# Nanobody substitutions against a Tail E family protein

The target is a Tail E family protein from [Enterobacter] lignolyticus, possibly a single domain of it.

Target sequence: MTTYTDDVVTLDKPLKRGEQQIETITLLKPTAGTLRGVSLASVANAEVDALIKVLPRMTSPSLTEQEVAALELPDLVALAGKVVGFLSPMSAS

Starting nanobody binder, numbered sequentially along the chain: QVQLQESGGGLVQAGGSLRLTCALSERLSLLWELGWFRQPPGKEREFVASLILLGDVTHYTDSVKGRFTISRDNAENTLYLQMNSLKTEDTAVYYCAARNGNDAILGGGTVYWGQGTQVTVSS

Predicted structure:
């Protein structure tokens, strides 16, 4: 059973790609490879540098690092919460 | 350390609603995760719902999706569980839980538990 709405963020400020806009971002479940080269502790702390590196690897459509760096802060916070949620054992217990 | 106290449990007929409240003894930073667990009679404690303070990201076990809503009130330092369309299988002691996300990932996560509140759903 696939539940797309649980892993979807609707952006307050859509991203522009030419004449198209990205309004929603789907978070993909990360693997260890998704975090390669990035400290697990940095991701767990929602450090912005870590988010800029990992979000491109776990979003659909795939965001660029430049697009992540340009997000309004409320949108970055919403995405960060989803990322941290994949690391949380509370929902997995 | 943080202390949690549940309230709002009781006896309700199937199809009814209850709202559980968990009072937190202190404000927690955004890296904390809050949740509700339940222990049905004769069974092990099981996950119900969680809320990550960063971004208010929620998760639910499949059996409660669409019926239960986890939420919080930052000003009151309170976590809620709104339970609608209750079924007899929802009968359990419900526990509020809190965990620092940093501690869990760095190999030291302590889950702080409330004392529990009884929810009984009769047919």

All structures and binding outcomes here come from computational prediction, and none is measured.

## 1. Binder positions 31 and 50

True or false: methionine in place of Leu31 and glycine in place of Ser50 would boost the binder's predicted affinity.

False; predicted affinity stays about level, and the starting design remains the incumbent, the best so far. In CDR1, Met31 rests against the target's Asn45 as leucine does. In CDR2, Gly50 gives up serine's contact with target Met90, and binder Asn102 loses its hydrogen bond to Asn45, both at little apparent net cost.

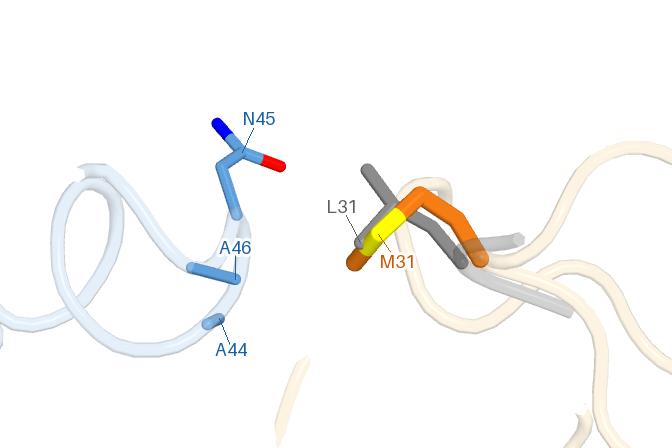
Methionine (orange) in place of Leu31 (gray), with target Ala44, Asn45 and Ala46 in blue. Here and below, any dashes link polar atoms that lie close in one sampled model; the discussion ignores those that don't recur across predictions.

## 2. Binder position 101

How does isoleucine in place of Gly101 change predicted affinity?

It raises it, and this candidate becomes the incumbent. The CDR3 glycine has no lasting contact with the target, whereas isoleucine grazes Val84 on a target helix. A nonpolar side chain suits that neighbor, but the contact is light, so restricting the loop's flexibility may also contribute.

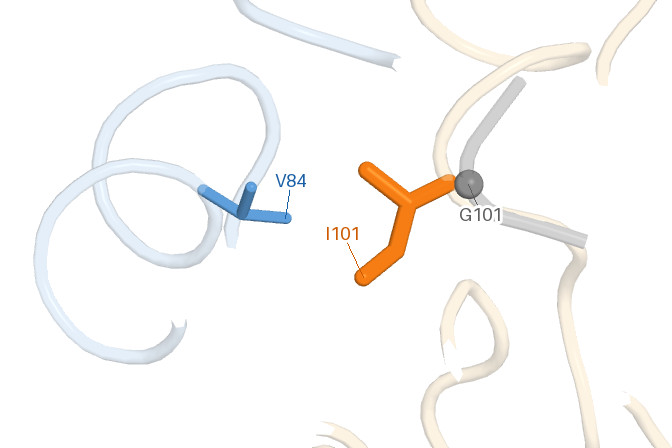
Isoleucine in place of Gly101, with target Val84.

## 3. Binder positions 35 and 50

Do alanine in place of Gly35 and lysine in place of Ser50 reduce predicted binding?

Yes, sharply, and the incumbent stays. Lys50 still lies against target Met90, but CDR1 position 35 loses its faint contact with that residue. Binder Glu33 trades a hydrogen bond to the Met90 backbone for one to target Ser88. Either added bulk or the new positive charge could be unsettling the fit around the methionine.

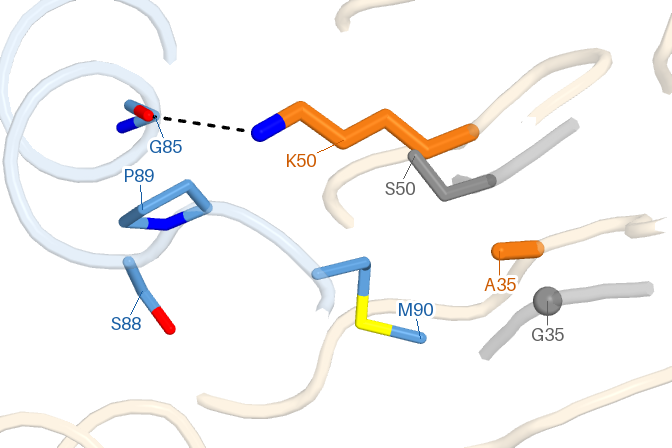
Lysine in place of Ser50 and alanine in place of Gly35, with target Gly85, Ser88, Pro89 and Met90.

## 4. Binder positions 34 and 98

If the incumbent acquires lysine in place of Leu34 and tryptophan in place of Ala98, which way does modelled binding move?

Downward, so neither is kept. Both original residues brush target Met90; Lys34 in CDR1 still does, while Trp98 in CDR3 does not. These small contact changes explain little. Both positions usually face a nanobody's core, where a charge or a large ring could disturb the fold.

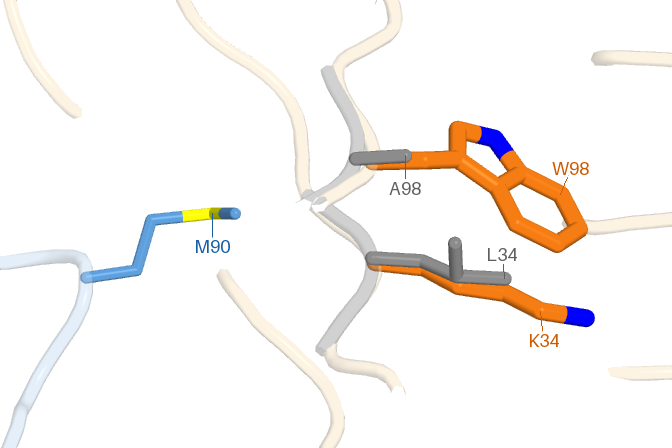
Lysine in place of Leu34 and tryptophan in place of Ala98, with target Met90.

## 5. Binder positions 50 and 102

True or false: glutamate in place of Ser50 and valine in place of Asn102 would boost predicted affinity.

True; predicted affinity goes up, and both join the incumbent. Glu50 keeps the contact with target Met90 and adds a hydrogen bond to its backbone, while binder Glu33 loses its own. In CDR3, Val102 gives up a hydrogen bond to target Asn45 but nestles against both Ala44 and Asn45.

Binder Arg99 also gains a hydrogen bond to target Ser88, and binder Leu54 and Leu106 reach target Val77 and Leu40, respectively. A well-placed acceptor and wider nonpolar contact may both help, but neither substitution is tested alone.

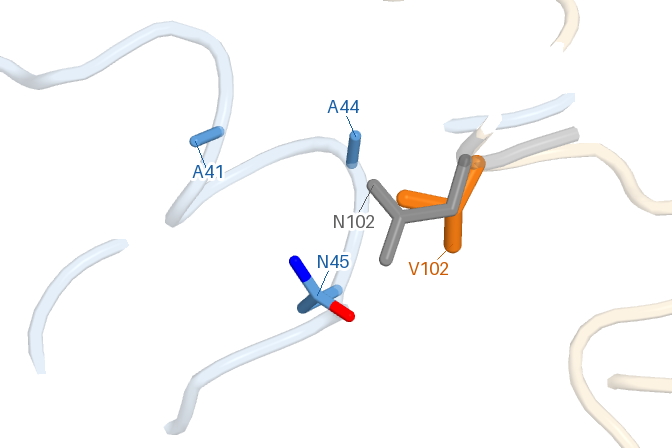
Valine in place of Asn102, with target Ala41, Ala44 and Asn45.

## 6. Binder positions 99 and 102

How do phenylalanine in place of Arg99 and lysine in place of Val102 change expected affinity?

They lower it, and the incumbent stands. From CDR3, Arg99 hydrogen bonds to the side chain and backbone of target Ser88 and lies against Met90. Phenylalanine cannot make those bonds and meets Pro89 instead, while Lys102 only skims target Ala44 and Asn45. The binder shifts, and its Glu50 leaves Met90 for Ser88. Lost polar anchoring and a looser fit at 102 are both plausible causes.

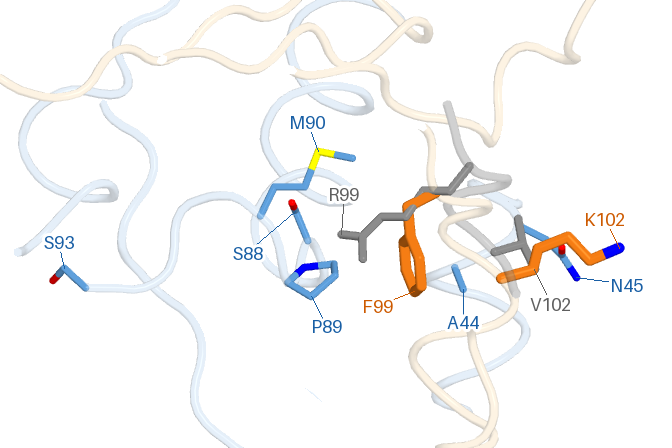
Phenylalanine in place of Arg99 and lysine in place of Val102, with target Ala44, Asn45, Ser88, Pro89, Met90 and Ser93.

## 7. Binder position 35

Does serine in place of Gly35 reduce predicted binding?

Yes, it does, so glycine stays. The light touch on target Met90 disappears, as it does with alanine. Binder Glu33 loses contact with Met90, Glu50 loses its hydrogen bond to that residue's backbone, and framework Phe47 parts from target Ser91. Because this substitution comes alone, it suggests that even a small side chain here crowds the methionine's resting place.

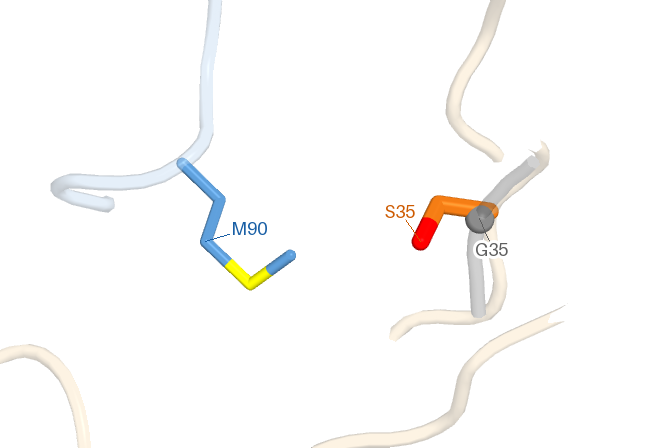
Serine in place of Gly35, with target Met90.

## 8. Binder positions 33 and 111

If the incumbent acquires glutamine in place of Glu33 and leucine in place of Val111, which way does modelled binding move?

Upward, and this candidate takes over. In CDR1, Gln33 retains the contact with target Met90 and adds a hydrogen bond to the backbone of Ser88. Its amide can donate to a backbone carbonyl, which a charged glutamate cannot. In CDR3, the longer Leu111 just reaches target Met90 and Ser93, where valine has no lasting contact. Either change could account for the gain.

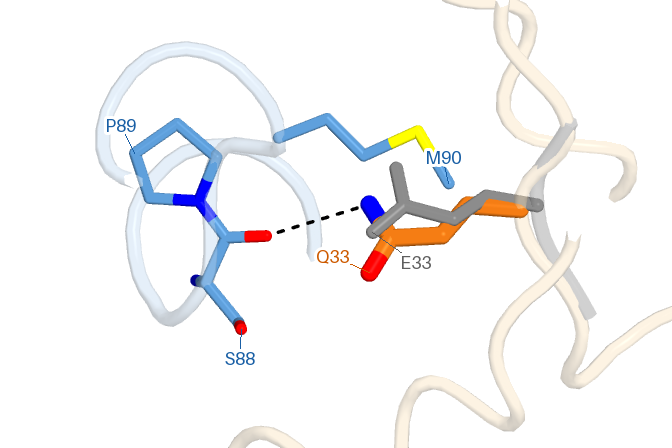
Glutamine in place of Glu33, with target Ser88, Pro89 and Met90.

## 9. Binder position 52

True or false: arginine in place of Ile52 would boost predicted affinity.

False; predicted affinity falls steeply, and isoleucine stays. This CDR2 residue covers Gly85 on a target helix. Arginine preserves that contact and adds a hydrogen bond to the backbone of target Gly81, but binder Leu54 moves from target Val77 to Val84. The new bond probably cannot repay the cost of fitting a long, charged side chain against a mostly nonpolar face.

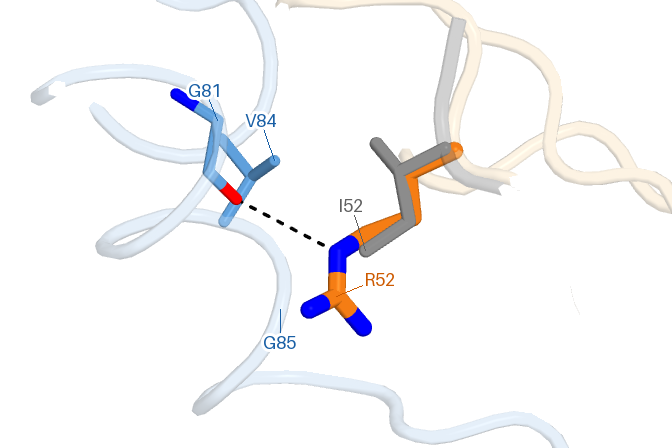
Arginine in place of Ile52, with target Gly81, Val84 and Gly85.

## 10. Binder positions 33 and 59

How do isoleucine in place of Gln33 and asparagine in place of His59 change expected affinity?

They lower it greatly, and both are dropped. Ile33 still meets target Met90 but cannot hydrogen bond to the Ser88 backbone. Binder Arg99 also loses its bonds to Ser88 and its contact with Met90. Neither residue at CDR2 position 59 engages the target, so the broken polar network is the likelier cause, though not an isolated one.

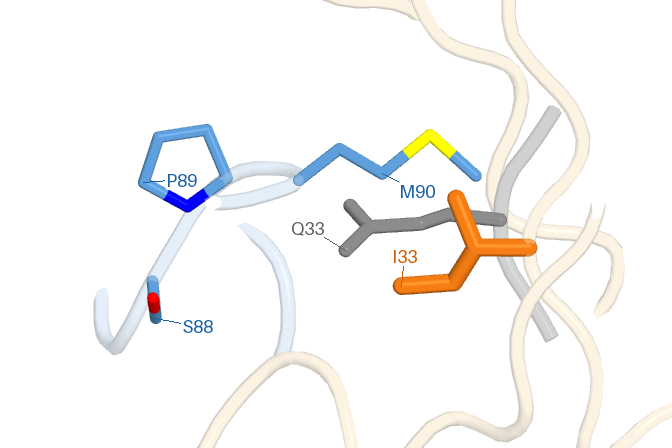
Isoleucine in place of Gln33, with target Ser88, Pro89 and Met90.

## 11. Binder positions 34 and 106

Do arginine in place of Leu34 and asparagine in place of Leu106 reduce predicted binding?

Yes, by a wide margin, leaving the incumbent unchanged. In CDR3, Leu106 leans against target Leu40 and Ala41, a nonpolar helical patch that the polar asparagine fails to hold. Arg34 grazes target Met90 just as leucine does, but a charge there may strain the binder's core, so the loss could come from either site.

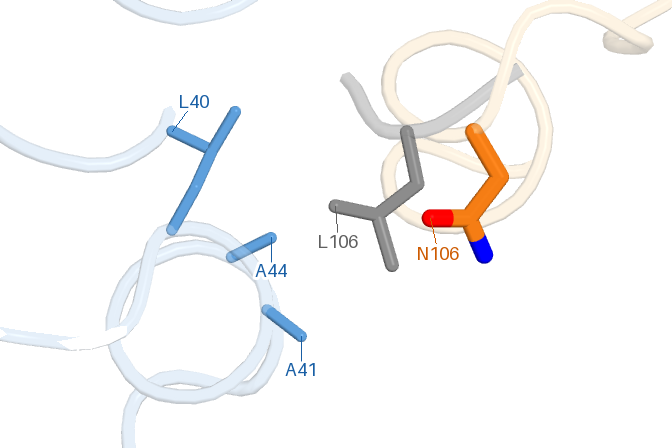
Asparagine in place of Leu106, with target Leu40, Ala41 and Ala44.

## 12. Binder positions 33 and 101

If the incumbent acquires leucine in place of Gln33 and valine in place of Ile101, which way does modelled binding move?

Far downward, so neither is carried forward. Like isoleucine, Leu33 keeps the contact with target Met90 and forfeits the bond to the Ser88 backbone. Val101 still sits against target Val84, as Ile101 does in the incumbent, but binder Leu106 comes away from target Leu40 and Ala41. The recurring loss at 33 suggests that nonpolar contact cannot replace the amide, although shortening residue 101 may also matter.

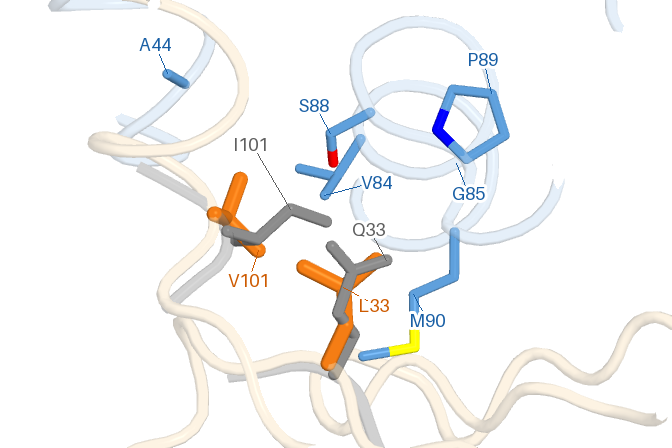
Leucine in place of Gln33 and valine in place of Ile101, with target Ala44, Val84, Gly85, Ser88, Pro89 and Met90.

## 13. Binder position 105

True or false: tyrosine in place of Ile105 would boost predicted affinity.

False; predicted affinity drops heavily, and the incumbent holds. Ile105 in CDR3 bridges two target helices, touching Leu40 and Ala44 on one and Leu87 on the other. Tyrosine gains Ala41 but loses Leu87, and binder Leu106 loses both Leu40 and Ala41. The ring seems to fit this nonpolar site poorly and to displace its neighbor.

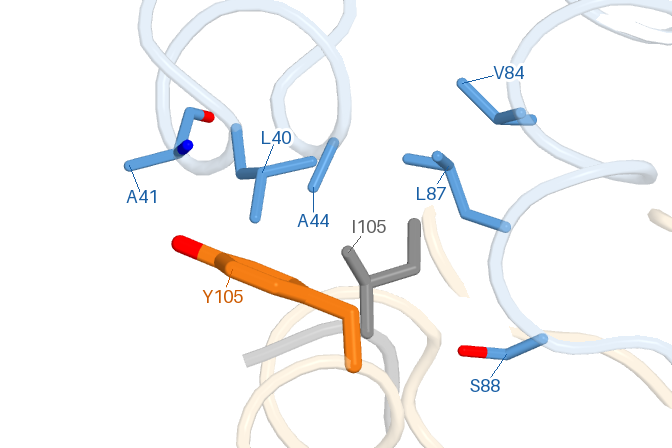
Tyrosine in place of Ile105, with target Leu40, Ala41, Ala44, Val84, Leu87 and Ser88.

## 14. Binder positions 35 and 106

How do phenylalanine in place of Gly35 and valine in place of Leu106 change expected affinity?

They lower it severely, and the candidate is set aside. No reliable bound arrangement emerges, so its contacts cannot be read. The serine result suggests little room for a ring at 35, beside target Met90, and valine may be too short to reach target Leu40 and Ala41.

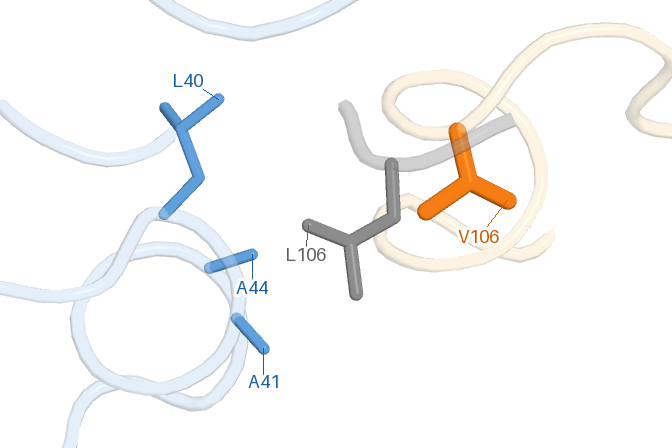
Valine in place of Leu106, with target Leu40, Ala41 and Ala44.

## 15. Binder positions 30 and 105

Do serine in place of Leu30 and leucine in place of Ile105 reduce predicted binding?

Yes, substantially, and neither is kept. Leu105 retains target Leu40 and Leu87 but misses Ala44, and binder Leu106 again leaves Leu40 and Ala41. Since leucine and isoleucine are the same size, branching may matter here. CDR1 position 30 has no lasting target contact either way, though an indirect effect remains possible.

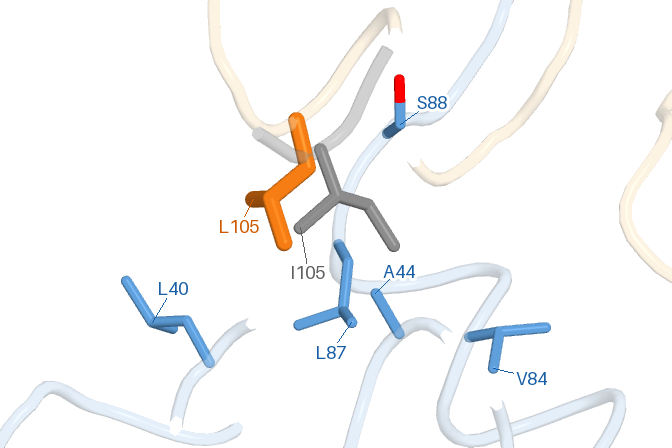
Leucine in place of Ile105, with target Leu40, Ala44, Val84, Leu87 and Ser88.

## 16. Binder positions 52 and 97

If the incumbent acquires leucine in place of Ile52 and tyrosine in place of Ala97, which way does modelled binding move?

Steeply downward, so the incumbent remains. Leu52 meets target Gly81 and Val84 instead of Gly85. At the base of CDR3, Tyr97 loses alanine's light contact with target Met90. Binder Gln33 lets go of Ser88 and Met90, and binder Phe47 leaves Ser91. Crowding near the methionine, a changed fit along the helix, or both could be responsible.

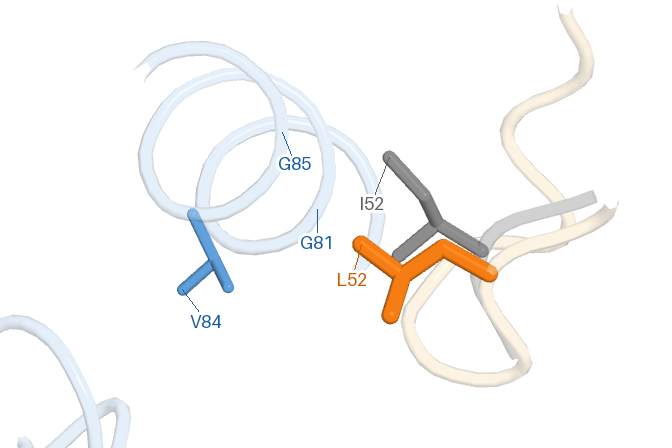
Leucine in place of Ile52, with target Gly81, Val84 and Gly85.

## 17. Binder positions 59 and 104

True or false: isoleucine in place of His59 and glutamine in place of Ala104 would boost predicted affinity.

False; predicted affinity goes down a long way, and both are discarded. Position 59 still makes no lasting target contact, and Gln104 in CDR3 brushes target Ser88 as alanine does. Binder Gln33 even gains a hydrogen bond to Ser88, and Ile105 gains a contact there. The contacts do not explain this result.

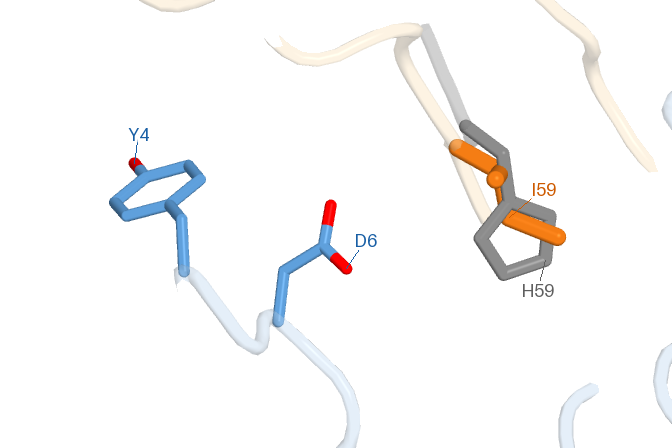
Isoleucine in place of His59, with target Tyr4 and Asp6.

## 18. Binder positions 31 and 99

How do proline in place of Leu31 and tyrosine in place of Arg99 change expected affinity?

They lower it markedly, and the incumbent is retained. Tyr99 lies against target Pro89 and Met90 but lacks arginine's hydrogen bonds to Ser88 and Ser93. Binder Gln33 and Glu50 lose their bonds to the target backbone, with Glu50 turning to Ser88 and Ser91. As with phenylalanine, a ring seems a poor stand-in for arginine's several donors. Pro31 also loosens the contact with target Asn45 and may reshape CDR1.

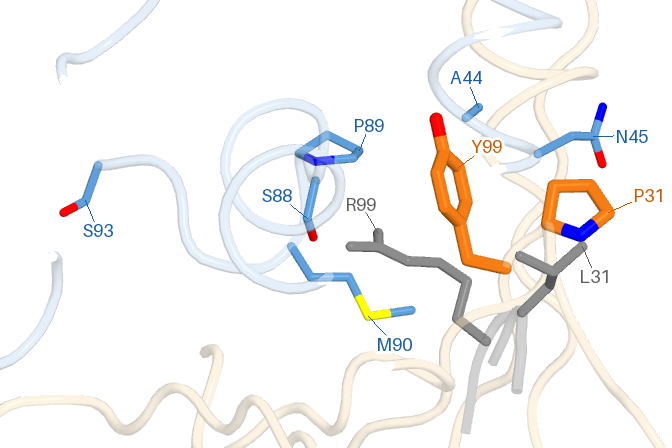
Tyrosine in place of Arg99 and proline in place of Leu31, with target Ala44, Asn45, Ser88, Pro89, Met90 and Ser93.

## 19. Binder positions 104 and 111

Do proline in place of Ala104 and phenylalanine in place of Leu111 reduce predicted binding?

Yes, strongly, so neither is adopted. Phe111 presses more firmly on target Met90, and Pro104 keeps a faint contact with Ser88. The backbone of binder Ile101 gains a hydrogen bond to Ser88, but Arg99 loses one, and Leu106 leaves target Leu40 and Ala41. Either substitution may move CDR3 enough to outweigh the added contacts.

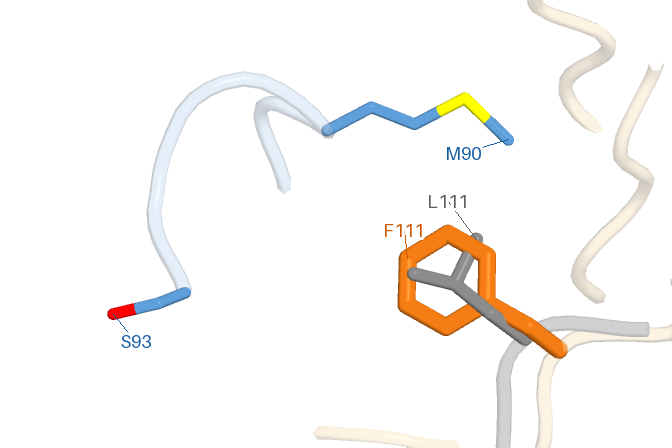
Phenylalanine in place of Leu111, with target Met90 and Ser93.

## The best design

Candidate 8 is the best overall, carrying Gln33, Glu50, Ile101, Val102 and Leu111. Its interface is modelled with confidence, and its predicted binding is far better than the starting design's.

Its sequence: QVQLQESGGGLVQAGGSLRLTCALSERLSLLWQLGWFRQPPGKEREFVAELILLGDVTHYTDSVKGRFTISRDNAENTLYLQMNSLKTEDTAVYYCAARNIVDAILGGGTLYWGQGTQVTVSS

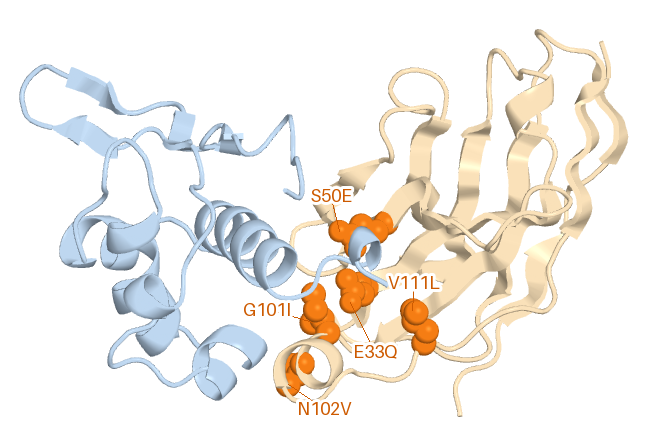
The whole final complex, with the target in pale blue, the binder in pale orange and the side chains that differ from the start as orange spheres.

## What the target wants from a binder

Around target Ser88 to Ser93, the predictions favor enclosing Met90 while making hydrogen bonds beside it. Binder Phe37 and Phe47 supply aromatic contact, and Gly35 appears to leave the necessary room. Gln33 bonds to the Ser88 backbone, Glu50 to the Met90 backbone, and Arg99 to Ser88 and Ser93.

On the target's helices, they favor closely fitted aliphatic side chains. Binder Ile52, Leu54, Val57 and Ile101 cover the face from Val77 to Gly85. Binder Leu31 and Val102 meet Asn45, Ile105 spans Leu40, Ala44 and Leu87, and Leu106 covers Leu40 and Ala41.

The clearest things to avoid, from single substitutions, are a side chain at 35, arginine at 52 and tyrosine at 105. Paired substitutions argue less directly against nonpolar residues at 33, aromatic rings at 99, positive charge at 34, and shorter or polar residues at 106. An extra contact or hydrogen bond is seldom predicted to help when it disturbs those already in place.